# Shaping an antibody to the surface of nitrogen regulatory protein P-II

Let's begin with the surface our antibody covers on nitrogen regulatory protein P-II from Alphaproteobacteria: two helical stretches and an adjoining loop, where leucines, prolines and alanines lie among charged side chains.

Here is the target: MSISATQRVRIEILVDAPLVRLVVATAKEAGVTGYTLVRALGGEGAGGAWREDRVTGAADTKMIFLSVTTTEVADQLVEAFTPLLDSHRLIVWRSMVEVIRSEKF

And here is the starting antibody Fv: VH: EVKLEESGGGLVQPGGSMKLSCAASGFTIRFHMMDWVRQSPEKGLEWVAEIRTDNGEIATNYAESVKGRFTISRDDSRSVVYLQMNNLKPEDTGIYYCTGVWFIYWGQGTTLTVSS VL: DIVLTQSPASLAVSLGQRATISCRASESVHLDLGNELNWFQQKAGQPPKFLIYAATLLHSGVPARFSGSGSGTDFSLIIHPVEEDDTAVYFCQQTLETPYTFGGGTKLEIK

Backbone model:
């Protein structure tokens, strides 16, 4: 008998560290019940390079908000973040995943 | 495009009542904090009330100066936020702004004058 | 309640010069990873317009000549170089806790 696996949506949001509170609050209002914050070490985009170890302080640090949730909640979350995408320069992406022990997600 | 449009202001006598409406478009209001902020020459910008969803239920907060007199509410299907204002006082006079999505978006304001 | 004190109440700045507007909070508005401090611009007859979130981050579409700095209790809005279009009143706002409060405003005029 194989281990049961259930499909879920993995949502990730790249955000400036000072704005994590806003992202978490918005996600909870959209129905997210669990999340993980992942520290980004550095990167480069259209606005230039950035790195965690720069002398410019915490405002240049980026975080990834990570949540694995149902398709319904993921759709609501994407809808909730739509008015914030340009204004807060969020990068949002999602992927389909299979989870083990689906009751945790 | 996000748009907020207030209506319902006007002249009212002290002790009277007024209901403001804020029509929202371009986003889903139940996912966001929605607020009323008023402005007067004497007090500047003053936060009045907020409405949001907390654990699937509506949650509200009020400035102390309006608590018990004002009620914020919303109709998610019509995408409208309301402010019911009772027992109005001269110090409630001002321009009332509907603001949303963490104070990013503002309407044009509607003027309330409380005067005899 | 967190009181925000802006200074000066008004200033006149020549075209092309630097304007600096101060906002001081009665207690820290820093939480976790950032400061809960916004800046707004309000031109005559218009609603406030969002400029800066989290003390230092420019809202989309705001010109790069605007910048914010500070942490904890002491914050600044800097406009450099000042242009005629910058004639407005500028407000700071804290969003750490209700009641959300605003500074008294700083009127900027171009001489």
């Amino acid at each position: 008998m194989s281990i049961s696996a259930t499909q879920r949506v993995r949502i990730e949001i790249l955000v400036d560290a000072p704005l994590v509170r806003l992202v978490v609050a918005t996600a909870k209002e959209a129905g997210v019940t669990g999340y993980t914050l992942v520290r980004a070490l550095g990167g480069e985009g259209a606005g230039g390079a950035w790195r965690e170890d720069r002398v410019t302080g915490a405002a240049d640090t980026k975080m990834i908000f990570l949540s694995v949730t149902t398709t319904e909640v993921a759709d609501q979350l994407v809808e909730a973040f739509t008015p914030l995408l340009d204004s807060h320069r969020l990068i949002v992406w999602r992927s389909m995943v299979e989870v083990i022990r689906s009751e945790k997600f | 495009e996000v748009k907020l449009e207030e209506s319902g202001g006007g002249l009212v006598q002290p002790g009277g009542s007024m209901k403001l409406s804020c029509a929202a478009s371009g986003f889903t209001i139940r996912f966001h904090m929605m607020d009323w902020v008023r402005q007067s020459p004497e007090k500047g910008l003053e936060w009045v009330a907020e409405i949001r969803t907390d654990n699937g239920e509506i949650a509200t907060n009020y400035a102390e100066s309006v608590k018990g007199r004002f009620t914020i509410s919303r109709d998610d299907s019509r995408s409208v936020v309301y402010l019911q204002m009772n027992n109005l006082k001269p110090e409630d006079t001002g321009i009332y702004y509907c603001t949303g999505v963490w104070f990013i978006y503002w309407g044009q304001g509607t003027t309330l004058t409380v005067s005899s | 309640d967190i009181v925000l004190t802006q200074s000066p109440a008004s200033l006149a700045v020549s075209l092309g010069q630097r304007a600096t507007i101060s906002c001081r909070a009665s207690e820290s508005v820093h939480l976790d990873l950032g400061n809960e401090l916004n800046w707004f611009q309000q031109k005559a007859g218009q609603p406030p317009k969002f400029l800066i979130y989290a003390a230092t981050l420019l809202h989309s579409g705001v010109p790069a000549r605007f910048s914010g700095s500070g942490s904890g209790t002491d914050f600044s809005l800097i406009i450099h170089p000042v242009e005629e279009d910058d004639t407005a009143v500028y407000f700071c706002q804290q969003t750490l806790e209700t009641p959300y409060t605003f500074g008294g405003g700083t009127k900027l005029e171009i001489k």

Antibody residues carry H: for the heavy chain or L: for the light, and target residues have no prefix. Numbering is sequential along each chain. Every structure and change in binding here is computed, and none is measured. We compare each variant with the parent sequence, the best design so far.

## H:R52K and L:L58Y

H:R52 in CDR-H2 only grazes E29, as L:L58 in CDR-L2 does R89. With lysine and tyrosine there, predicted target engagement is comparable to that of the parent sequence, which we keep.

The lysine stays peripheral, and the tyrosine has a backbone hydrogen bond to R89. Backbone bonds need no particular side chain, so the ring may add little.

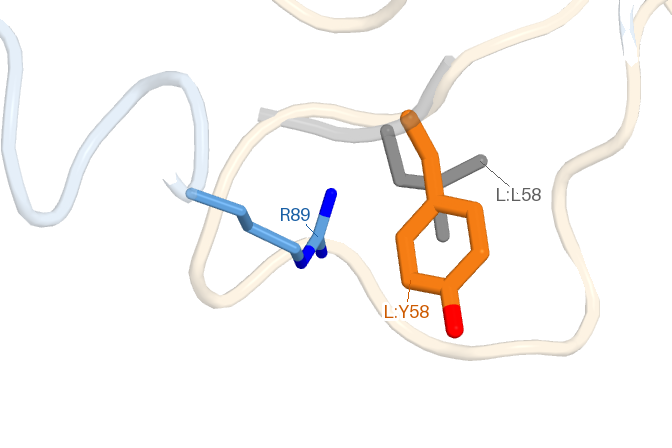
L:L58Y beside R89, with the old side chain gray, the new one orange and the target blue. Dashes in these pictures mark polar contacts in a single prediction; a bond that most other predictions lack is treated as absent in the text.

## H:R30K and L:Y53F

H:R30 in CDR-H1 hydrogen-bonds to Q76. Framework residue L:Y53 rests against L19 and H88 and bonds to the backbone of S87. This variant is expected to bind on par with the parent sequence, so neither edit stays.

The lysine loses lasting contact, while the phenylalanine lies against L19, S87 and H88. Both hydrogen bonds are gone, suggesting that neither is essential.

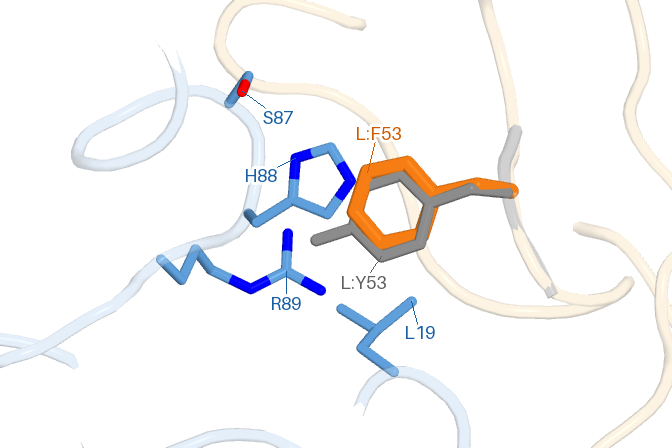
L:Y53F with L19, S87, H88 and R89.

## L:G34A and L:T95R

L:G34 in CDR-L1 just brushes P18, and L:T95 in CDR-L3 just brushes R21. Computed against the parent sequence, the outcome is positive for binding, and both edits carry forward.

Alanine's methyl group now meets the P18 ring, a plausible nonpolar gain. The arginine makes a backbone hydrogen bond to R21 but brings two positive charges together. We cannot divide the credit.

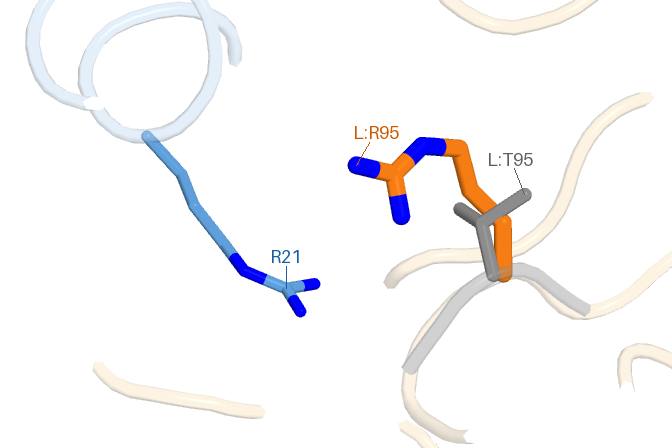
L:T95R beside R21.

## H:M33P and L:Y53Q

H:M33 in CDR-H1 has no lasting hold on the target, and L:Y53 now leans on L19. Predicted affinity improves over the parent sequence, so we adopt both edits.

Glutamine keeps the L19 contact, and proline only skims E29. The contacts don't explain the gain, though proline might stiffen its loop.

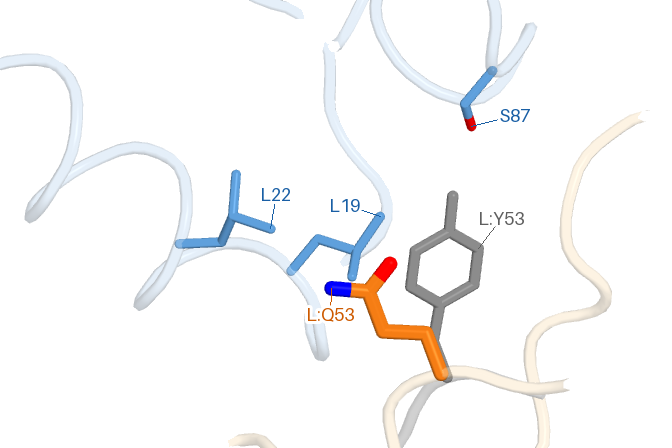
L:Y53Q with L19, L22 and S87.

## H:Y105F, L:L33V and L:L58F

H:Y105 in CDR-H3 sits against P83 and hydrogen-bonds to its backbone. L:L33 in CDR-L1 covers A17 and V20, and L:L58 now has a backbone bond to R89. So here's the deal: this variant is predicted to bind worse than the parent sequence, and we drop it.

H:F105 still meets P83 but lacks the bonding hydroxyl. The valine trades V20 for A58, and L:F58 loses the R89 bond. Any of these could be responsible.

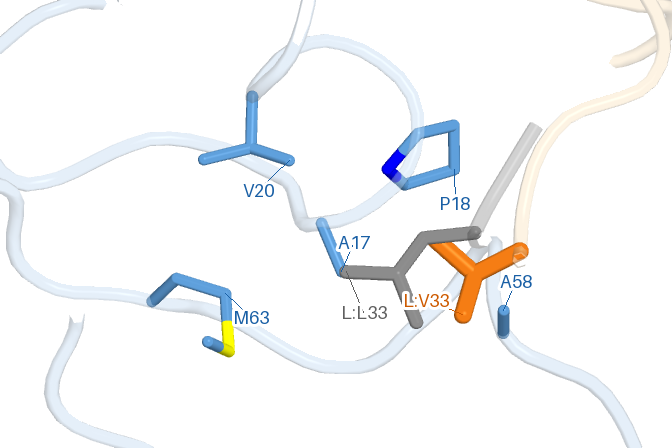
L:L33V with A17, P18, V20, A58 and M63.

## H:F31G and L:E36M

H:F31 in CDR-H1 nestles among E29, A30, Q76, E79 and A80, while L:E36 in CDR-L1 forms a salt bridge with R21. Modelled engagement falls far below that of the parent sequence, which stands.

Glycine hardly reaches E29, and methionine makes no lasting contact. Removing both a ring that spans two helices and a charge pair probably explains the fall, even though L:D32 picks up a salt bridge to R21.

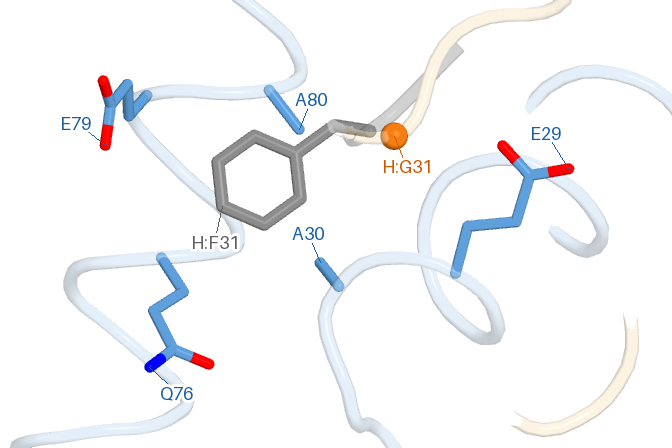
H:F31G with E29, A30, Q76, E79 and A80.

## H:R52M and H:V101T

H:R52 lies at the fringe of E29, and H:V101 in CDR-H3 presses against P83 and L84. This variant is expected to show weaker binding than the parent sequence, so we set it aside.

Methionine remains marginal, while threonine keeps L84 but loses P83. Threonine resembles valine in shape, so its hydroxyl may be unwelcome on this nonpolar patch, although that edit isn't tested alone.

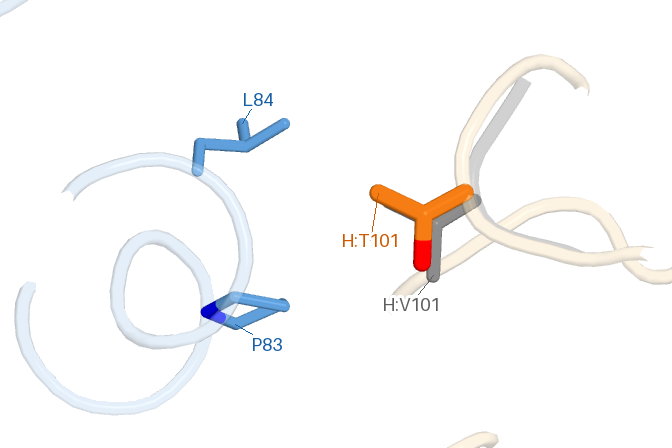
H:V101T beside P83 and L84.

## L:S60L and L:R95L

L:S60 in CDR-L2 bonds to the backbone of D86 and touches S87, while L:R95 holds its charge near R21. The computed outcome is flat for binding, and the parent sequence stays.

L:L60 exchanges the D86 bond for a backbone-to-backbone bond with S87 and reaches H88. L:L95 removes the like-charge pairing and makes a backbone bond to R21. Contacts with R89 disappear elsewhere, so gains and losses may cancel.

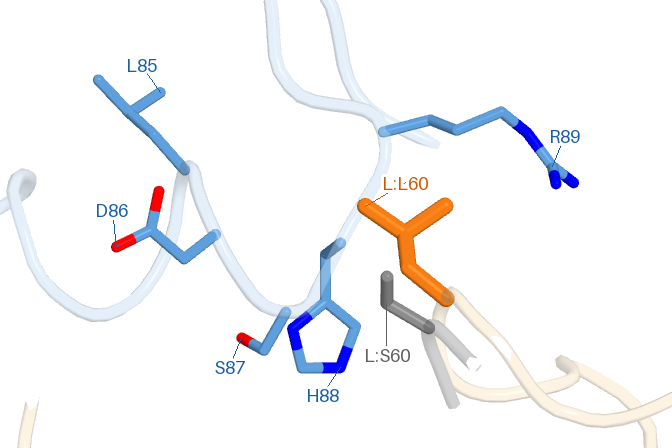
L:S60L with the target stretch from L85 to R89.

## L:L57N and L:L96I

L:L57 in CDR-L2 lies across P18, L19 and R89, whereas L:L96 in CDR-L3 merely brushes R21. Predicted affinity declines from the parent sequence, and neither edit is kept.

Asparagine retains only L19, and isoleucine stays marginal. The likelier cause is putting a polar amide where leucine covers nonpolar surface.

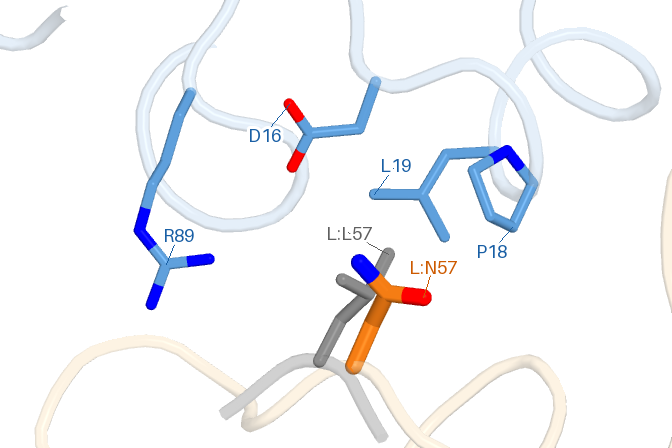
L:L57N with D16, P18, L19 and R89.

## L:A54D and L:R95T

L:A54 in CDR-L2 lightly touches P18, and L:R95, here reverting to threonine, neighbors R21. Here's how it goes: the variant is modelled to bind worse, so we keep the parent sequence.

Aspartate grazes P18 and L19, and threonine grazes R21. A carboxylate beside nonpolar residues may lose water without gaining a partner, though the reversion or lost R89 contacts could also matter.

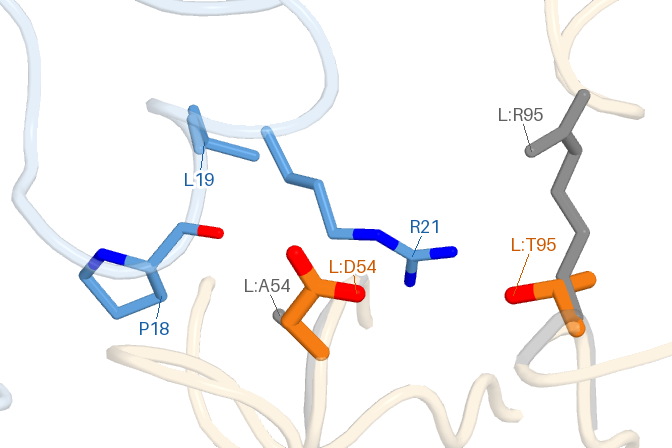
L:A54D and L:R95T with P18, L19 and R21.

## H:R30L, L:S60A and L:L96M

H:R30 bonds to Q76, L:S60 bonds to the D86 backbone and touches S87, and L:L96 skims R21. Predicted engagement is reduced relative to the parent sequence, and we discard all three edits.

Leucine gives up Q76, alanine keeps only S87, and methionine gains a backbone bond to R21. Each lost bond seems dispensable in earlier variants, so perhaps losing them together matters, but the contacts don't settle it.

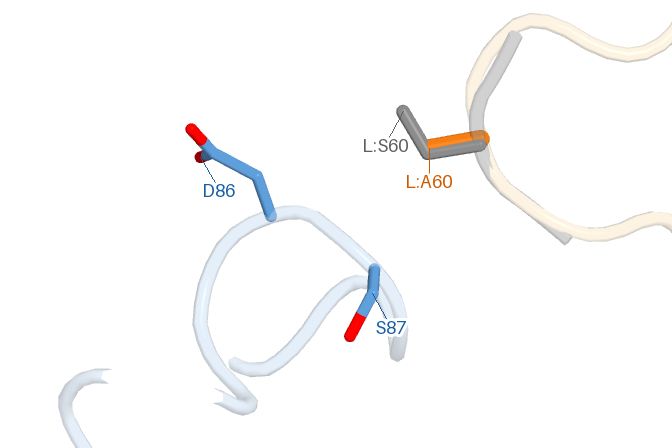
L:S60A beside D86 and S87.

## H:F31I and L:R95L

H:F31 reaches from E29 and A30 across to Q76, E79 and A80, and L:R95 sits near R21. We expect far weaker binding from this variant, and the parent sequence remains.

Isoleucine holds only E79 and A80, while leucine again makes a backbone bond to R21. Since L:R95L also appears in a neutral variant, suspicion falls on H:F31I. A branched side chain apparently cannot span the helices as the ring does.

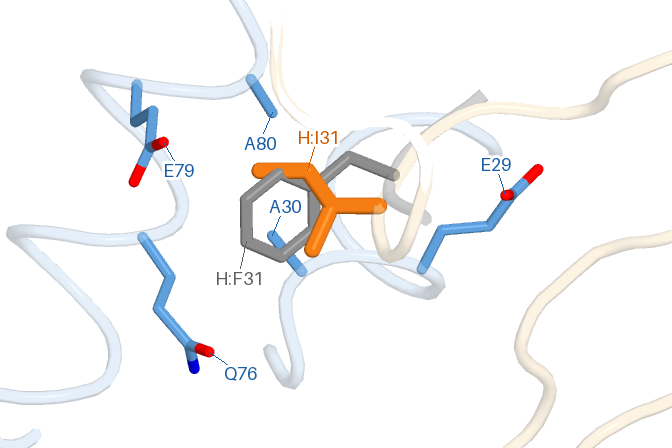
H:F31I with E29, A30, Q76, E79 and A80.

## H:T28K, H:R52E and H:T53S

H:T28 in CDR-H1 touches and hydrogen-bonds to E79, while H:R52 and H:T53 in CDR-H2 scarcely meet E29. Computed against the parent sequence, the result is positive for binding, and all three edits carry forward.

Lysine lies along E79 and forms a salt bridge. The glutamate has no lasting contact, and the serine remains peripheral. The new charge pair is an attractive explanation, but no variant isolates it.

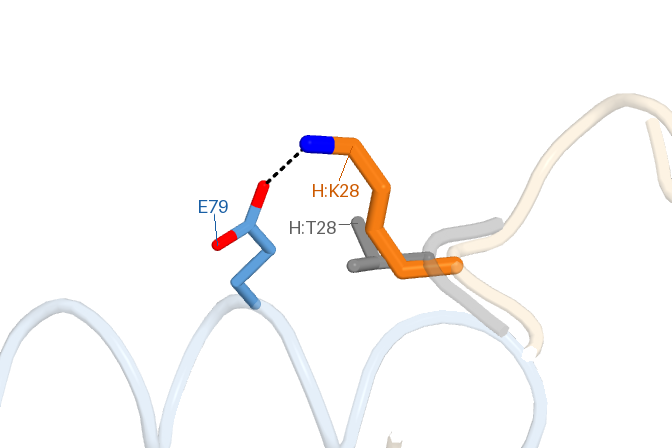
H:T28K beside E79.

## L:T56I and L:S60T

In CDR-L2, L:T56 makes no lasting contact, and L:S60 now only brushes D86 and S87. Predicted affinity shows no real departure from the parent sequence, which we retain.

Isoleucine reaches A59, and threonine bonds to the D86 backbone. These additions may be too exposed to water to contribute much.

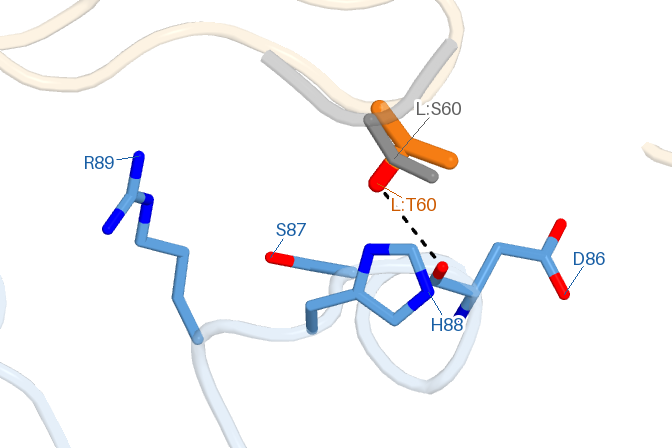
L:S60T with D86, S87, H88 and R89.

## H:F31L and H:Y105W

H:F31 contacts E29, A30, E79 and A80, and H:Y105 both rests on P83 and bonds to its backbone. So here's the deal: predicted binding is worse, and the parent sequence stays.

Leucine, like isoleucine, keeps only E79 and A80. Tryptophan preserves the hydrogen bond but no longer rests on P83. At both positions, shape may matter beyond simple hydrophobicity.

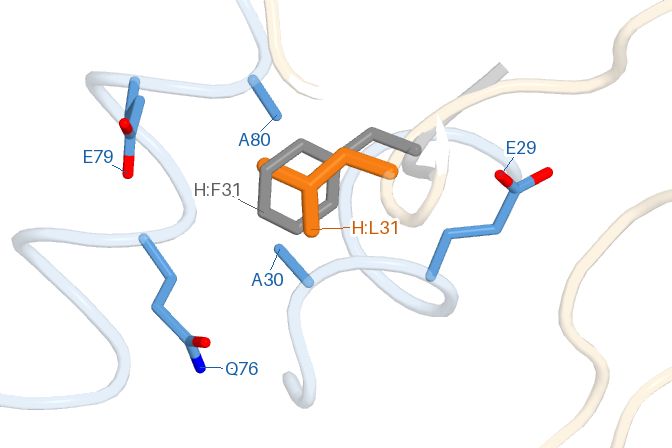
H:F31L with E29, A30, Q76, E79 and A80.

## The edits we carry forward

The best design overall combines H:T28K, H:M33P, H:R52E, H:T53S, L:G34A, L:Y53Q and L:T95R. It is predicted to bind far better than the starting antibody, with a confidently modelled interface.

Here is its sequence: VH: EVKLEESGGGLVQPGGSMKLSCAASGFKIRFHPMDWVRQSPEKGLEWVAEIESDNGEIATNYAESVKGRFTISRDDSRSVVYLQMNNLKPEDTGIYYCTGVWFIYWGQGTTLTVSS VL: DIVLTQSPASLAVSLGQRATISCRASESVHLDLANELNWFQQKAGQPPKFLIQAATLLHSGVPARFSGSGSGTDFSLIIHPVEEDDTAVYFCQQRLETPYTFGGGTKLEIK

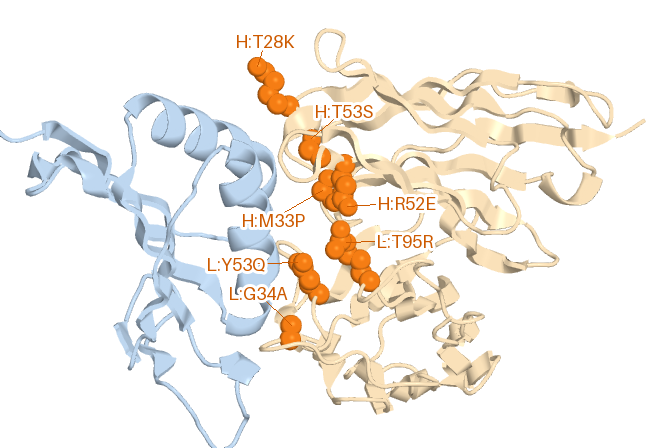
The whole final complex, with the target pale blue, the antibody pale orange and side chains that differ from the start as orange spheres.

## What does this target want?

Because the edits come in groups, these lessons are inferences. Above all, the predictions favor phenylalanine at H:31, bridging E29 and A30 to E79 and A80. Around it, they favor lysine at H:28 opposite E79, valine at H:101 on P83 and L84, and tyrosine at H:105 to both cover P83 and bond to its backbone.

On the light chain, they favor nonpolar cover from A17 to V20, supplied by leucines at L:33 and L:57 and alanine at L:34, plus glutamate at L:36 to pair with R21. Proline at H:33 and glutamine at L:53 are favored together, for reasons that remain unclear.

The predictions argue against glycine or aliphatic replacements at H:31, polar side chains at H:101 or L:57, and a negative charge at L:54. Extra contacts from L:56, L:58 or L:60 bring no evident benefit. The favored binder covers the nonpolar faces of both helices and offers opposite charges to E79 and R21.